Minibinder mutations against Gordonibacter TorD

The target was the molecular chaperone TorD from Gordonibacter, possibly a single domain of it: METTIDETAAESAMEARAAGLVYETLAEALLNVPDERILSDVARVADVLGAEGLDRFEASADLEQRYFDRFFVPSSPYFVPLSESCLRGSAVVDGGRRYGPTAGPDIDHVEQCYRSWSFELSSLTGYPLAVKTLRADSLASELAFAALLAQAESEARSEDEAKRCRTWRGRFVNRHLARWADQAAEAVAETDDDFFARLCALVAAWVSFDQRGLAARTDSANA

The starting design was a 63-residue minibinder: MKPMTKEEYEKILKDMKKAKKLSRSQIVYYKILALFYGRSKDPENLKIAKDILDVLEKKLKKQ

Folding the sequences together gives this model.
């Protein structure tokens, strides 16, 4: 069976550009206190994916306070340590969710991936506290790295480089984002069905969509 | 947001128009592109978004 290389490359580049835009938007939404632009962008991505409940939020002092309580105030009943190591090591027990340690093979591997691509967390911008406390395996960090890989694929100057970028994104999504995005959404939703619960559910839905698309392309390439 | 070149834009529209039926995944990708280019204040980006949406509407009505 033969597939034309030009047609596959063109579809890959368009898909990669779209994927990069979504990953970048979702990372930005976690790196900032939600403002009107972020809320609008998130709601419209949700509409494209058929995700419900994201068109009802407005920028407000209450939403800003919830952002802090969710991610920067460990004593808050809303707090979730939104990192891969903590979530993949978590368990639901009486009295709530118990989180795993902040170190381990998952964050180690994430850091190796970032070094391979010269991805620096210090290049990320956002709300000062969010950027200052960012971990390599933070949800925002991993989404931003997936955005870098998708963007690199869309800008690749050769078929081989495009395939390398796509292979890296597929492996990273499978090994990292897809392994804990559902757990992150569950953890946030356990305390309240707020904007951040819906945002994390949208992240999980998008990661699943991208994972399936990457798997389908691998099957076609191997056939 | 990185601007789309004229060549990229024409290729996208050509591919959409040639397709007999758009897959669910393709519809999502095209809607995402239209969403983000439709946010721009640049008239060329707005035209890209409108043209993509117009083609999508015609294709989906025939399916």
């Amino acid at each position: 069976m033969e597939t034309t290389i030009d047609e596959t490359a063109a579809e890959s580049a368009m898909e990669a550009r779209a994927a990069g835009l979504v990953y970048e938007t979702l990372a930005e939404a976690l790196l900032n206190v939600p403002d009107e632009r972020i809320l609008s962008d998130v709601a419209r991505v949700a509409d494209v994916l058929g995700a419900e409940g994201l068109d009802r939020f407005e920028a407000s002092a209450d939403l800003e306070q919830r952002y802090f309580d969710r991610f920067f105030v460990p004593s808050s009943p809303y707090f979730v340590p939104l990192s891969e190591s903590c979530l993949r090591g978590s368990a639901v027990v009486d009295g709530g969710r118990r989180y795993g340690p902040t170190a381990g093979p998952d964050i180690d591997h994430v850091e190796q991936c970032y070094r391979s691509w010269s991805f620096e967390l210090s290049s990320l911008t956002g709300y000062p506290l969010a950027v200052k406390t960012l971990r390599a395996d933070s949800l925002a960090s991993e989404l931003a790295f997936a955005a870098l890989l998708a963007q690199a694929e869309s800008e690749a100057r050769s078929e081989d480089e495009a395939k390398r970028c796509r292979t890296w994104r597929g492996r990273f999504v499978n090994r990292h984002l897809a392994r804990w995005a559902d757990q992150a959404a569950e953890a946030v939703a356990e305390t309240d069905d707020d904007f951040f619960a819906r945002l994390c559910a949208l992240v999980a839905a998008w990661v699943s969509f991208d994972q399936r698309g990457l798997a389908a392309r691998t099957d076609s390439a191997n056939a | 947001m990185k601007p789309m070149t004229k060549e990229e834009y024409e290729k996208i529209l050509k591919d959409m128009k040639k397709a007999k039926k758009l897959s669910r995944s393709q519809i999502v990708y095209y809607k995402i592109l239209a969403l983000f280019y439709g946010r721009s204040k640049d008239p060329e980006n707005l035209k890209i978004a409108k043209d993509i949406l117009d083609v999508l509407e015609k294709k989906l009505k025939k399916q």

The site lay across several target helices. It combined a nonpolar surface (Met14, Ala18, Leu21, Val22, Val45, Val48, Phe209) with charged residues such as Glu11, Glu15, Arg17, Asp41, Arg44 and Glu155. The binder covered it mainly with helix 2, helped by helix 1 and the N-terminal loop.

All structures and binding outcomes here were computed, and none was measured. Each candidate was made from, and compared with, the best design so far, called the reference. Mutations are always in the binder.

Candidate 1. With methionine 1 changed to isoleucine, the binder was predicted to bind better than the starting design. Met1, in the N-terminal loop, had rested on target Leu21, whereas Ile1 only grazed it. Binder Met4 gained contact with target Arg17, so any benefit may have come from how the loop settled. This became the reference.

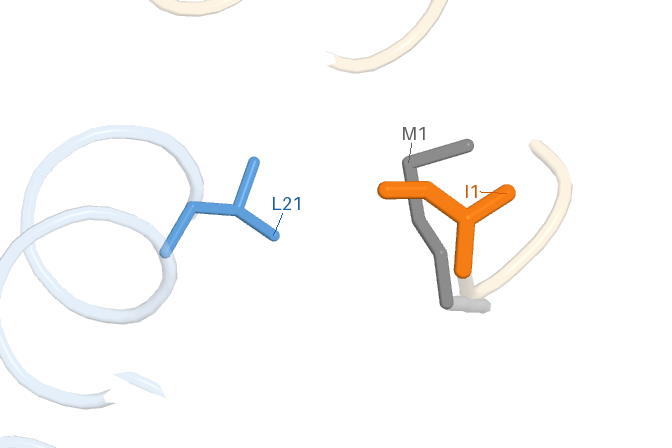
Methionine 1 to isoleucine beside target Leu21, with the old side chain gray, the new one orange and target residues blue. The close-ups each come from a single predicted structure, whose polar contacts are dashed; some don't hold up in repeat predictions, and the text doesn't count them.

Candidate 2. With lysine 11 to arginine and leucine 33 to phenylalanine, binding was expected to be far poorer. Arg11, in helix 1, touched target Ala10 as the lysine had. In helix 2, Leu33 had lain against target Met14, Arg17 and Ala18, and Phe33 lost Ala18. Binder Lys18 also lost its salt bridge to target Glu7, and Ser25 came away from target Phe209. The ring may have been too bulky, though neither mutation was tested alone.

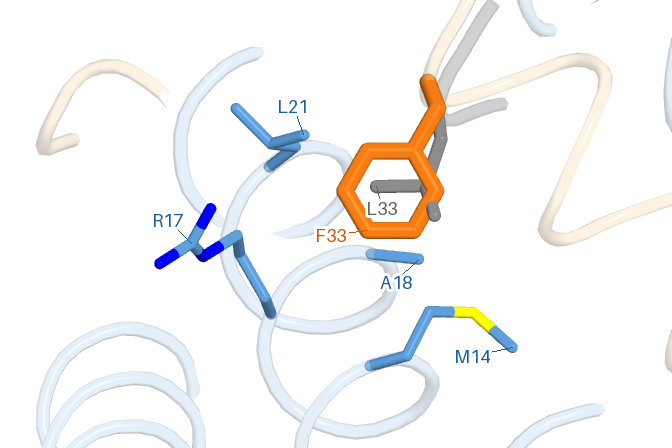
Leucine 33 to phenylalanine with target Met14, Arg17, Ala18 and Leu21.

Candidate 3. For leucine 35 to phenylalanine with arginine 39 to lysine, both in helix 2, predicted affinity improved. Leu35 had contacted target Arg44 and Val45, while Phe35 lay against Asp41 and Arg44. Lys39 packed less against Asp41 than the arginine had, but kept the salt bridge and remained near the like charge of target Arg37. An aromatic face can suit an arginine neighbor, but the credit could not be divided. Both mutations entered the reference.

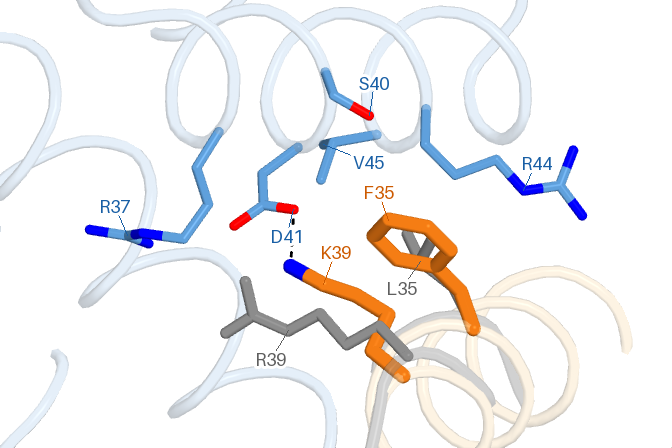
Leucine 35 to phenylalanine and arginine 39 to lysine with target Arg37, Asp41, Arg44 and Val45.

Candidate 4. The binder with valine 28 to phenylalanine underperformed the reference in the predictions. Val28, in helix 2, had sat against target Val48 and Phe209. The ring kept these and reached Val22, Leu49 and Trp206, but the distant salt bridge from binder Lys18 to target Glu7 disappeared. Filling more of this hydrophobic patch may have shifted the binder's seating.

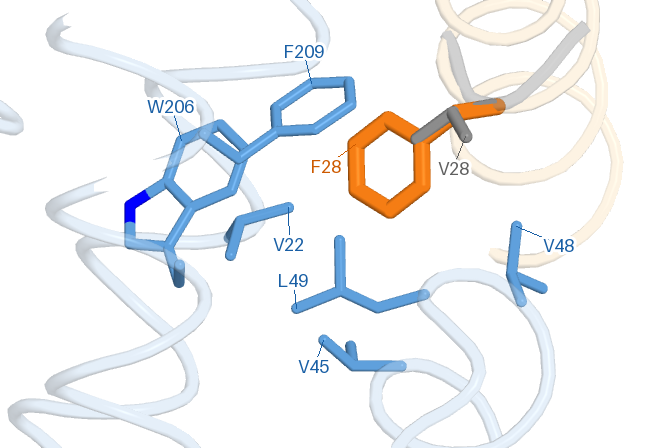
Valine 28 to phenylalanine among target Val22, Val48, Leu49, Trp206 and Phe209.

Candidate 5. Tyrosine 37 to leucine made modelled binding weaker. Tyr37, in helix 2, had both hydrogen-bonded to target Arg17 and lain against it. Leucine, shorter and without a hydroxyl, made no lasting contact. Neighboring Phe36 also lost target Thr25 and Val45, suggesting that the tyrosine helped hold this end of the helix in place.

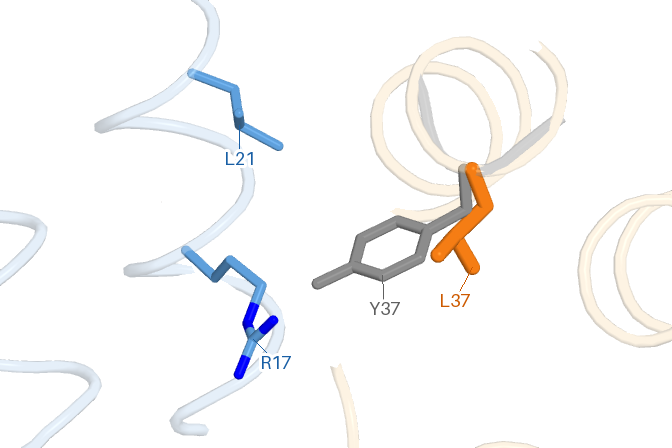
Tyrosine 37 to leucine near target Arg17 and Leu21.

Candidate 6. Next to the reference, a variant combining valine 28 to phenylalanine with phenylalanine 35 to leucine was predicted to bind far worse. Phe28 again reached target Leu49 and Trp206, while Leu35 kept Arg44 but lost Asp41. Binder Ser25 left target Phe209, and Ile32 left Val45. The drop exceeded that for Phe28 alone, so Phe35 may have steadied an otherwise crowded helix.

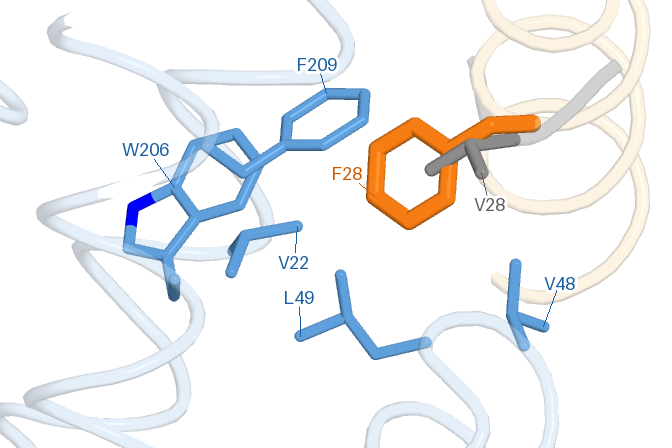
Valine 28 to phenylalanine with target Val48, Leu49, Trp206 and Phe209.

Candidate 7. When serine 25 to alanine accompanied valine 28 to phenylalanine, expected binding was poorer. Ser25, early in helix 2, had rested on target Phe209, which Ala25 scarcely reached. Phe28 made the same contacts as in candidate 4, so trimming its neighbor apparently did not make the ring acceptable.

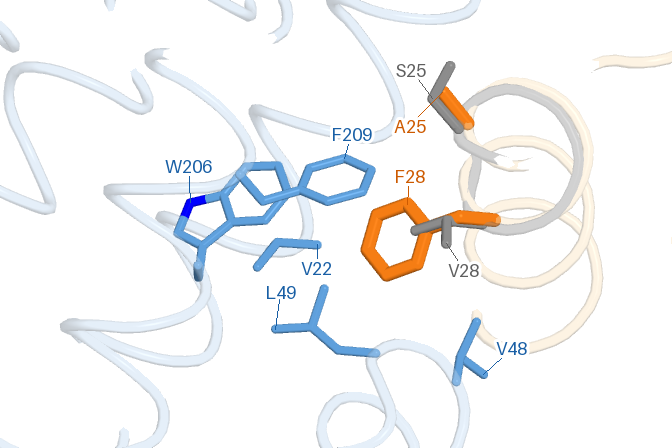
Serine 25 to alanine and valine 28 to phenylalanine near target Val48, Trp206 and Phe209.

Candidate 8. For leucine 13 to isoleucine with phenylalanine 35 to leucine, computed affinity held about steady. Position 13, in helix 1, had no stable target contact with either side chain. Leu35 gave up target Asp41 for Val45 and kept Arg44. With Val28 in place, a ring at 35 therefore seemed dispensable. The reference was unchanged.

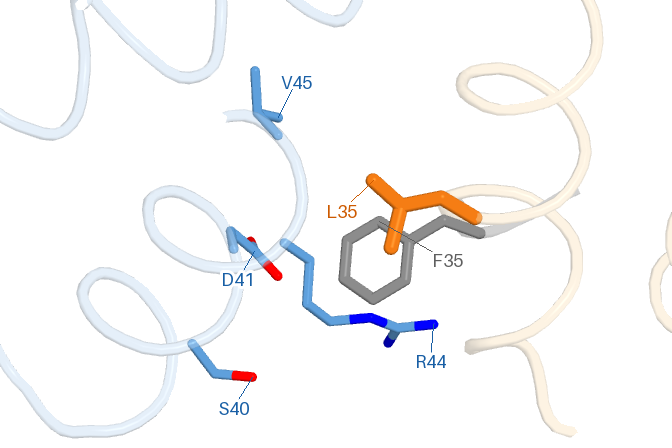
Phenylalanine 35 to leucine beside target Asp41, Arg44 and Val45.

Candidate 9. The binder with glutamate 8 to tryptophan and serine 25 to valine was predicted to fall far short of the reference. Glu8, in helix 1, had formed a salt bridge with target Arg17. Trp8 instead lay on target Ile5, Ala9, Ala10 and Ala13, while Val25 kept the contact with Phe209. Binder Met4 and Tyr37 stopped packing against Arg17, and Lys18 lost target Glu7. Disruption around Arg17 was a plausible cause, though Val25 may have contributed.

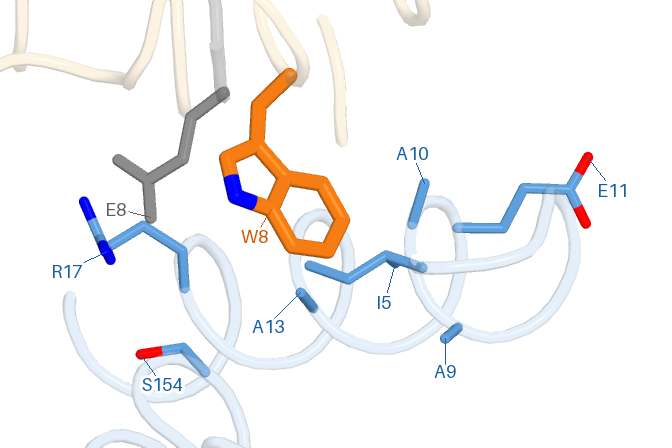
Glutamate 8 to tryptophan with target Ile5, Ala9, Ala10, Ala13 and Arg17.

Candidate 10. Isoleucine 1 to methionine with phenylalanine 35 to histidine made little difference to predicted binding. Both residues at position 1 contacted target Leu21 in this comparison. His35 stayed against target Arg44 and hydrogen-bonded to Asp41, so a polar ring also appeared to suit this charged edge, although opposing effects could have cancelled. Neither mutation was kept.

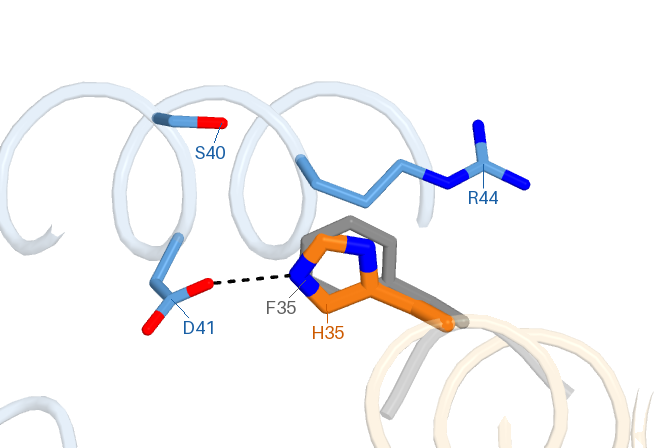
Phenylalanine 35 to histidine beside target Ser40, Asp41 and Arg44.

Candidate 11. A variant with glutamine 26 to lysine and asparagine 45 to glutamine bound better than the reference in the models. Gln26, in helix 2, had made no lasting contact. Lys26 lay against target Glu11 and formed salt bridges with Glu11 and Glu15, despite the nearby positive charge of target Arg217. Binder position 45, in helix 3, stayed out of the interface, making the new charge pairing the likelier explanation. Both mutations were carried forward.

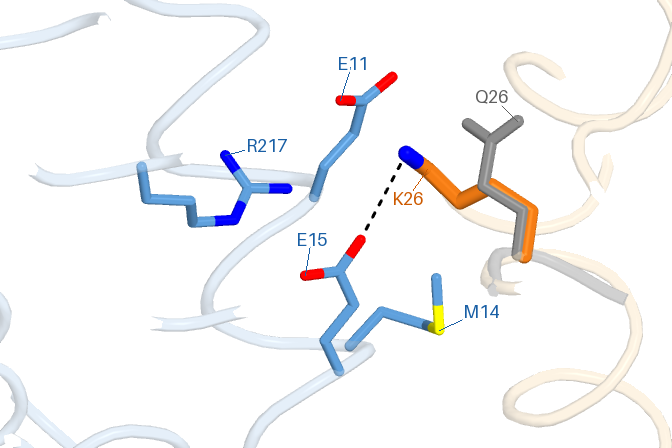
Glutamine 26 to lysine with target Glu11, Glu15 and Arg217.

Candidate 12. With isoleucine 1 to leucine, binding was expected to be comparable. Leu1 rested on target Leu21 just as Ile1 had, suggesting that this loop contact was insensitive to where the side chain branched. The reference kept Ile1.

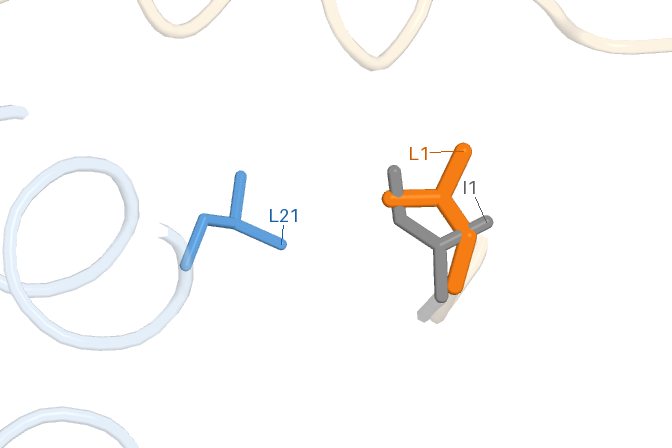
Isoleucine 1 to leucine beside target Leu21.

Candidate 13. For proline 3 to glycine with tyrosine 37 to arginine, predicted affinity declined sharply. Pro3 had brushed target Arg17 and Tyr37 had hydrogen-bonded to it, but neither replacement held any target contact. Binder Lys2 lost its backbone hydrogen bond to Arg17 and its salt bridge to target Glu155. Glycine may have loosened the loop, and the new arginine may have been repelled by Arg17.

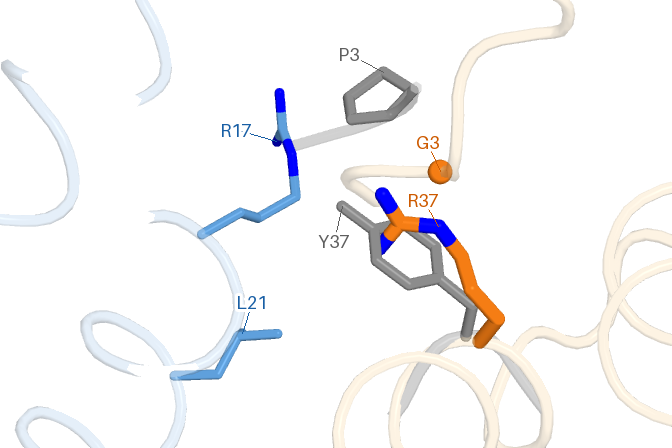
Proline 3 to glycine and tyrosine 37 to arginine near target Arg17 and Leu21.

Candidate 14. The binder with tyrosine 30 to tryptophan and phenylalanine 35 to tyrosine was computed to bind less well than the reference. Trp30, in helix 2, kept contact with target Met14, and Tyr35 added a hydrogen bond to Asp41. However, binder Tyr29 lost Met14, while Lys2 and Met4 lost their hold on target Arg17. Since position 35 had seemed tolerant, crowding by tryptophan was a possible but unisolated cause.

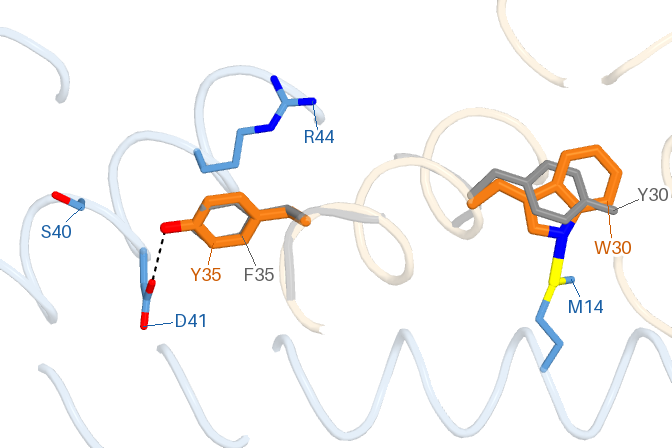
Tyrosine 30 to tryptophan and phenylalanine 35 to tyrosine with target Met14, Asp41 and Arg44.

Candidate 15. Leucine 33 to phenylalanine with lysine 39 to glycine made predicted binding much weaker. This time Phe33 retained target Met14, Arg17 and Ala18. Gly39 lost the salt bridge to target Asp41 and only grazed Arg44, and glycine also tends to destabilize helices. Binder Met4 left Arg17, and Ile32 left target Val45. Either mutation could have been responsible.

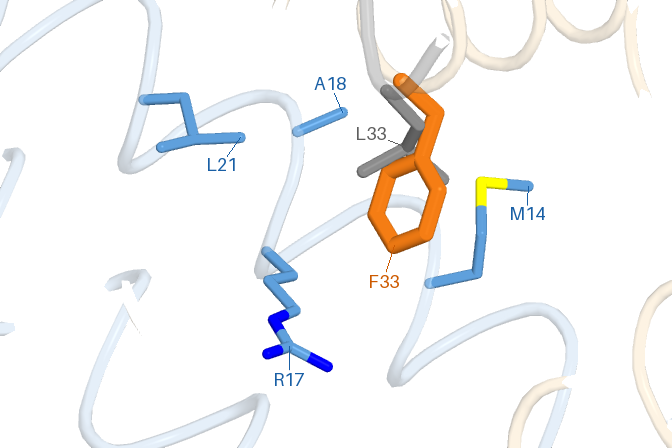
Leucine 33 to phenylalanine beside target Met14, Arg17, Ala18 and Leu21.

The best design was candidate 11, which carried Ile1, Lys26, Phe35, Lys39 and Gln45 and was predicted to bind far better than the start, with a confidently modelled interface: IKPMTKEEYEKILKDMKKAKKLSRSKIVYYKILAFFYGKSKDPEQLKIAKDILDVLEKKLKKQ

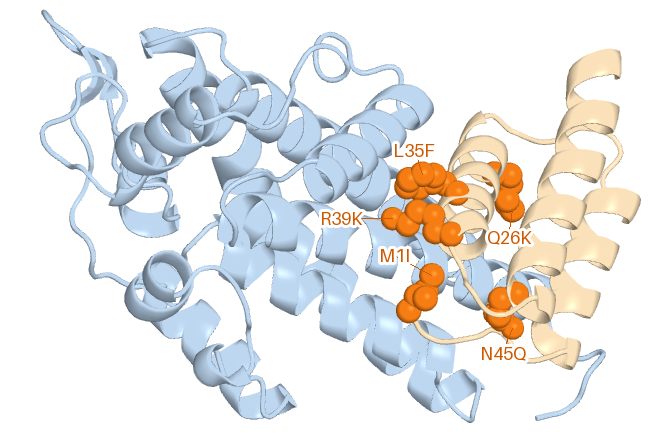
The final complex, with the target pale blue, the binder pale orange and side chains that differ from the start as orange spheres.

Overall, the predictions favored a closely fitting nonpolar face on binder helix 2. Val28 and Ile32 met the patch around target Val48, Tyr29 and Leu33 covered Met14 and Ala18, and Phe36 lay on Leu21, Thr25 and Val45. Of these, Tyr29, Ile32 and Phe36 were never varied.

Around that face, the models favored polar partners for the target's charges. Binder Glu8, Tyr37 and the Lys2 backbone held target Arg17, and positive side chains at binder positions 2, 26 and 39 paired with target Glu155, Glu11/Glu15 and Asp41, respectively. Positions 1 and 35 appeared more flexible, taking isoleucine or leucine at 1 and phenylalanine, leucine or histidine at 35.

The predictions argued against phenylalanine at 28 and against replacing Tyr37. On the less direct evidence of paired mutations, they also disfavored larger rings at 30 and 33, tryptophan at 8, and glycine at 3 or 39.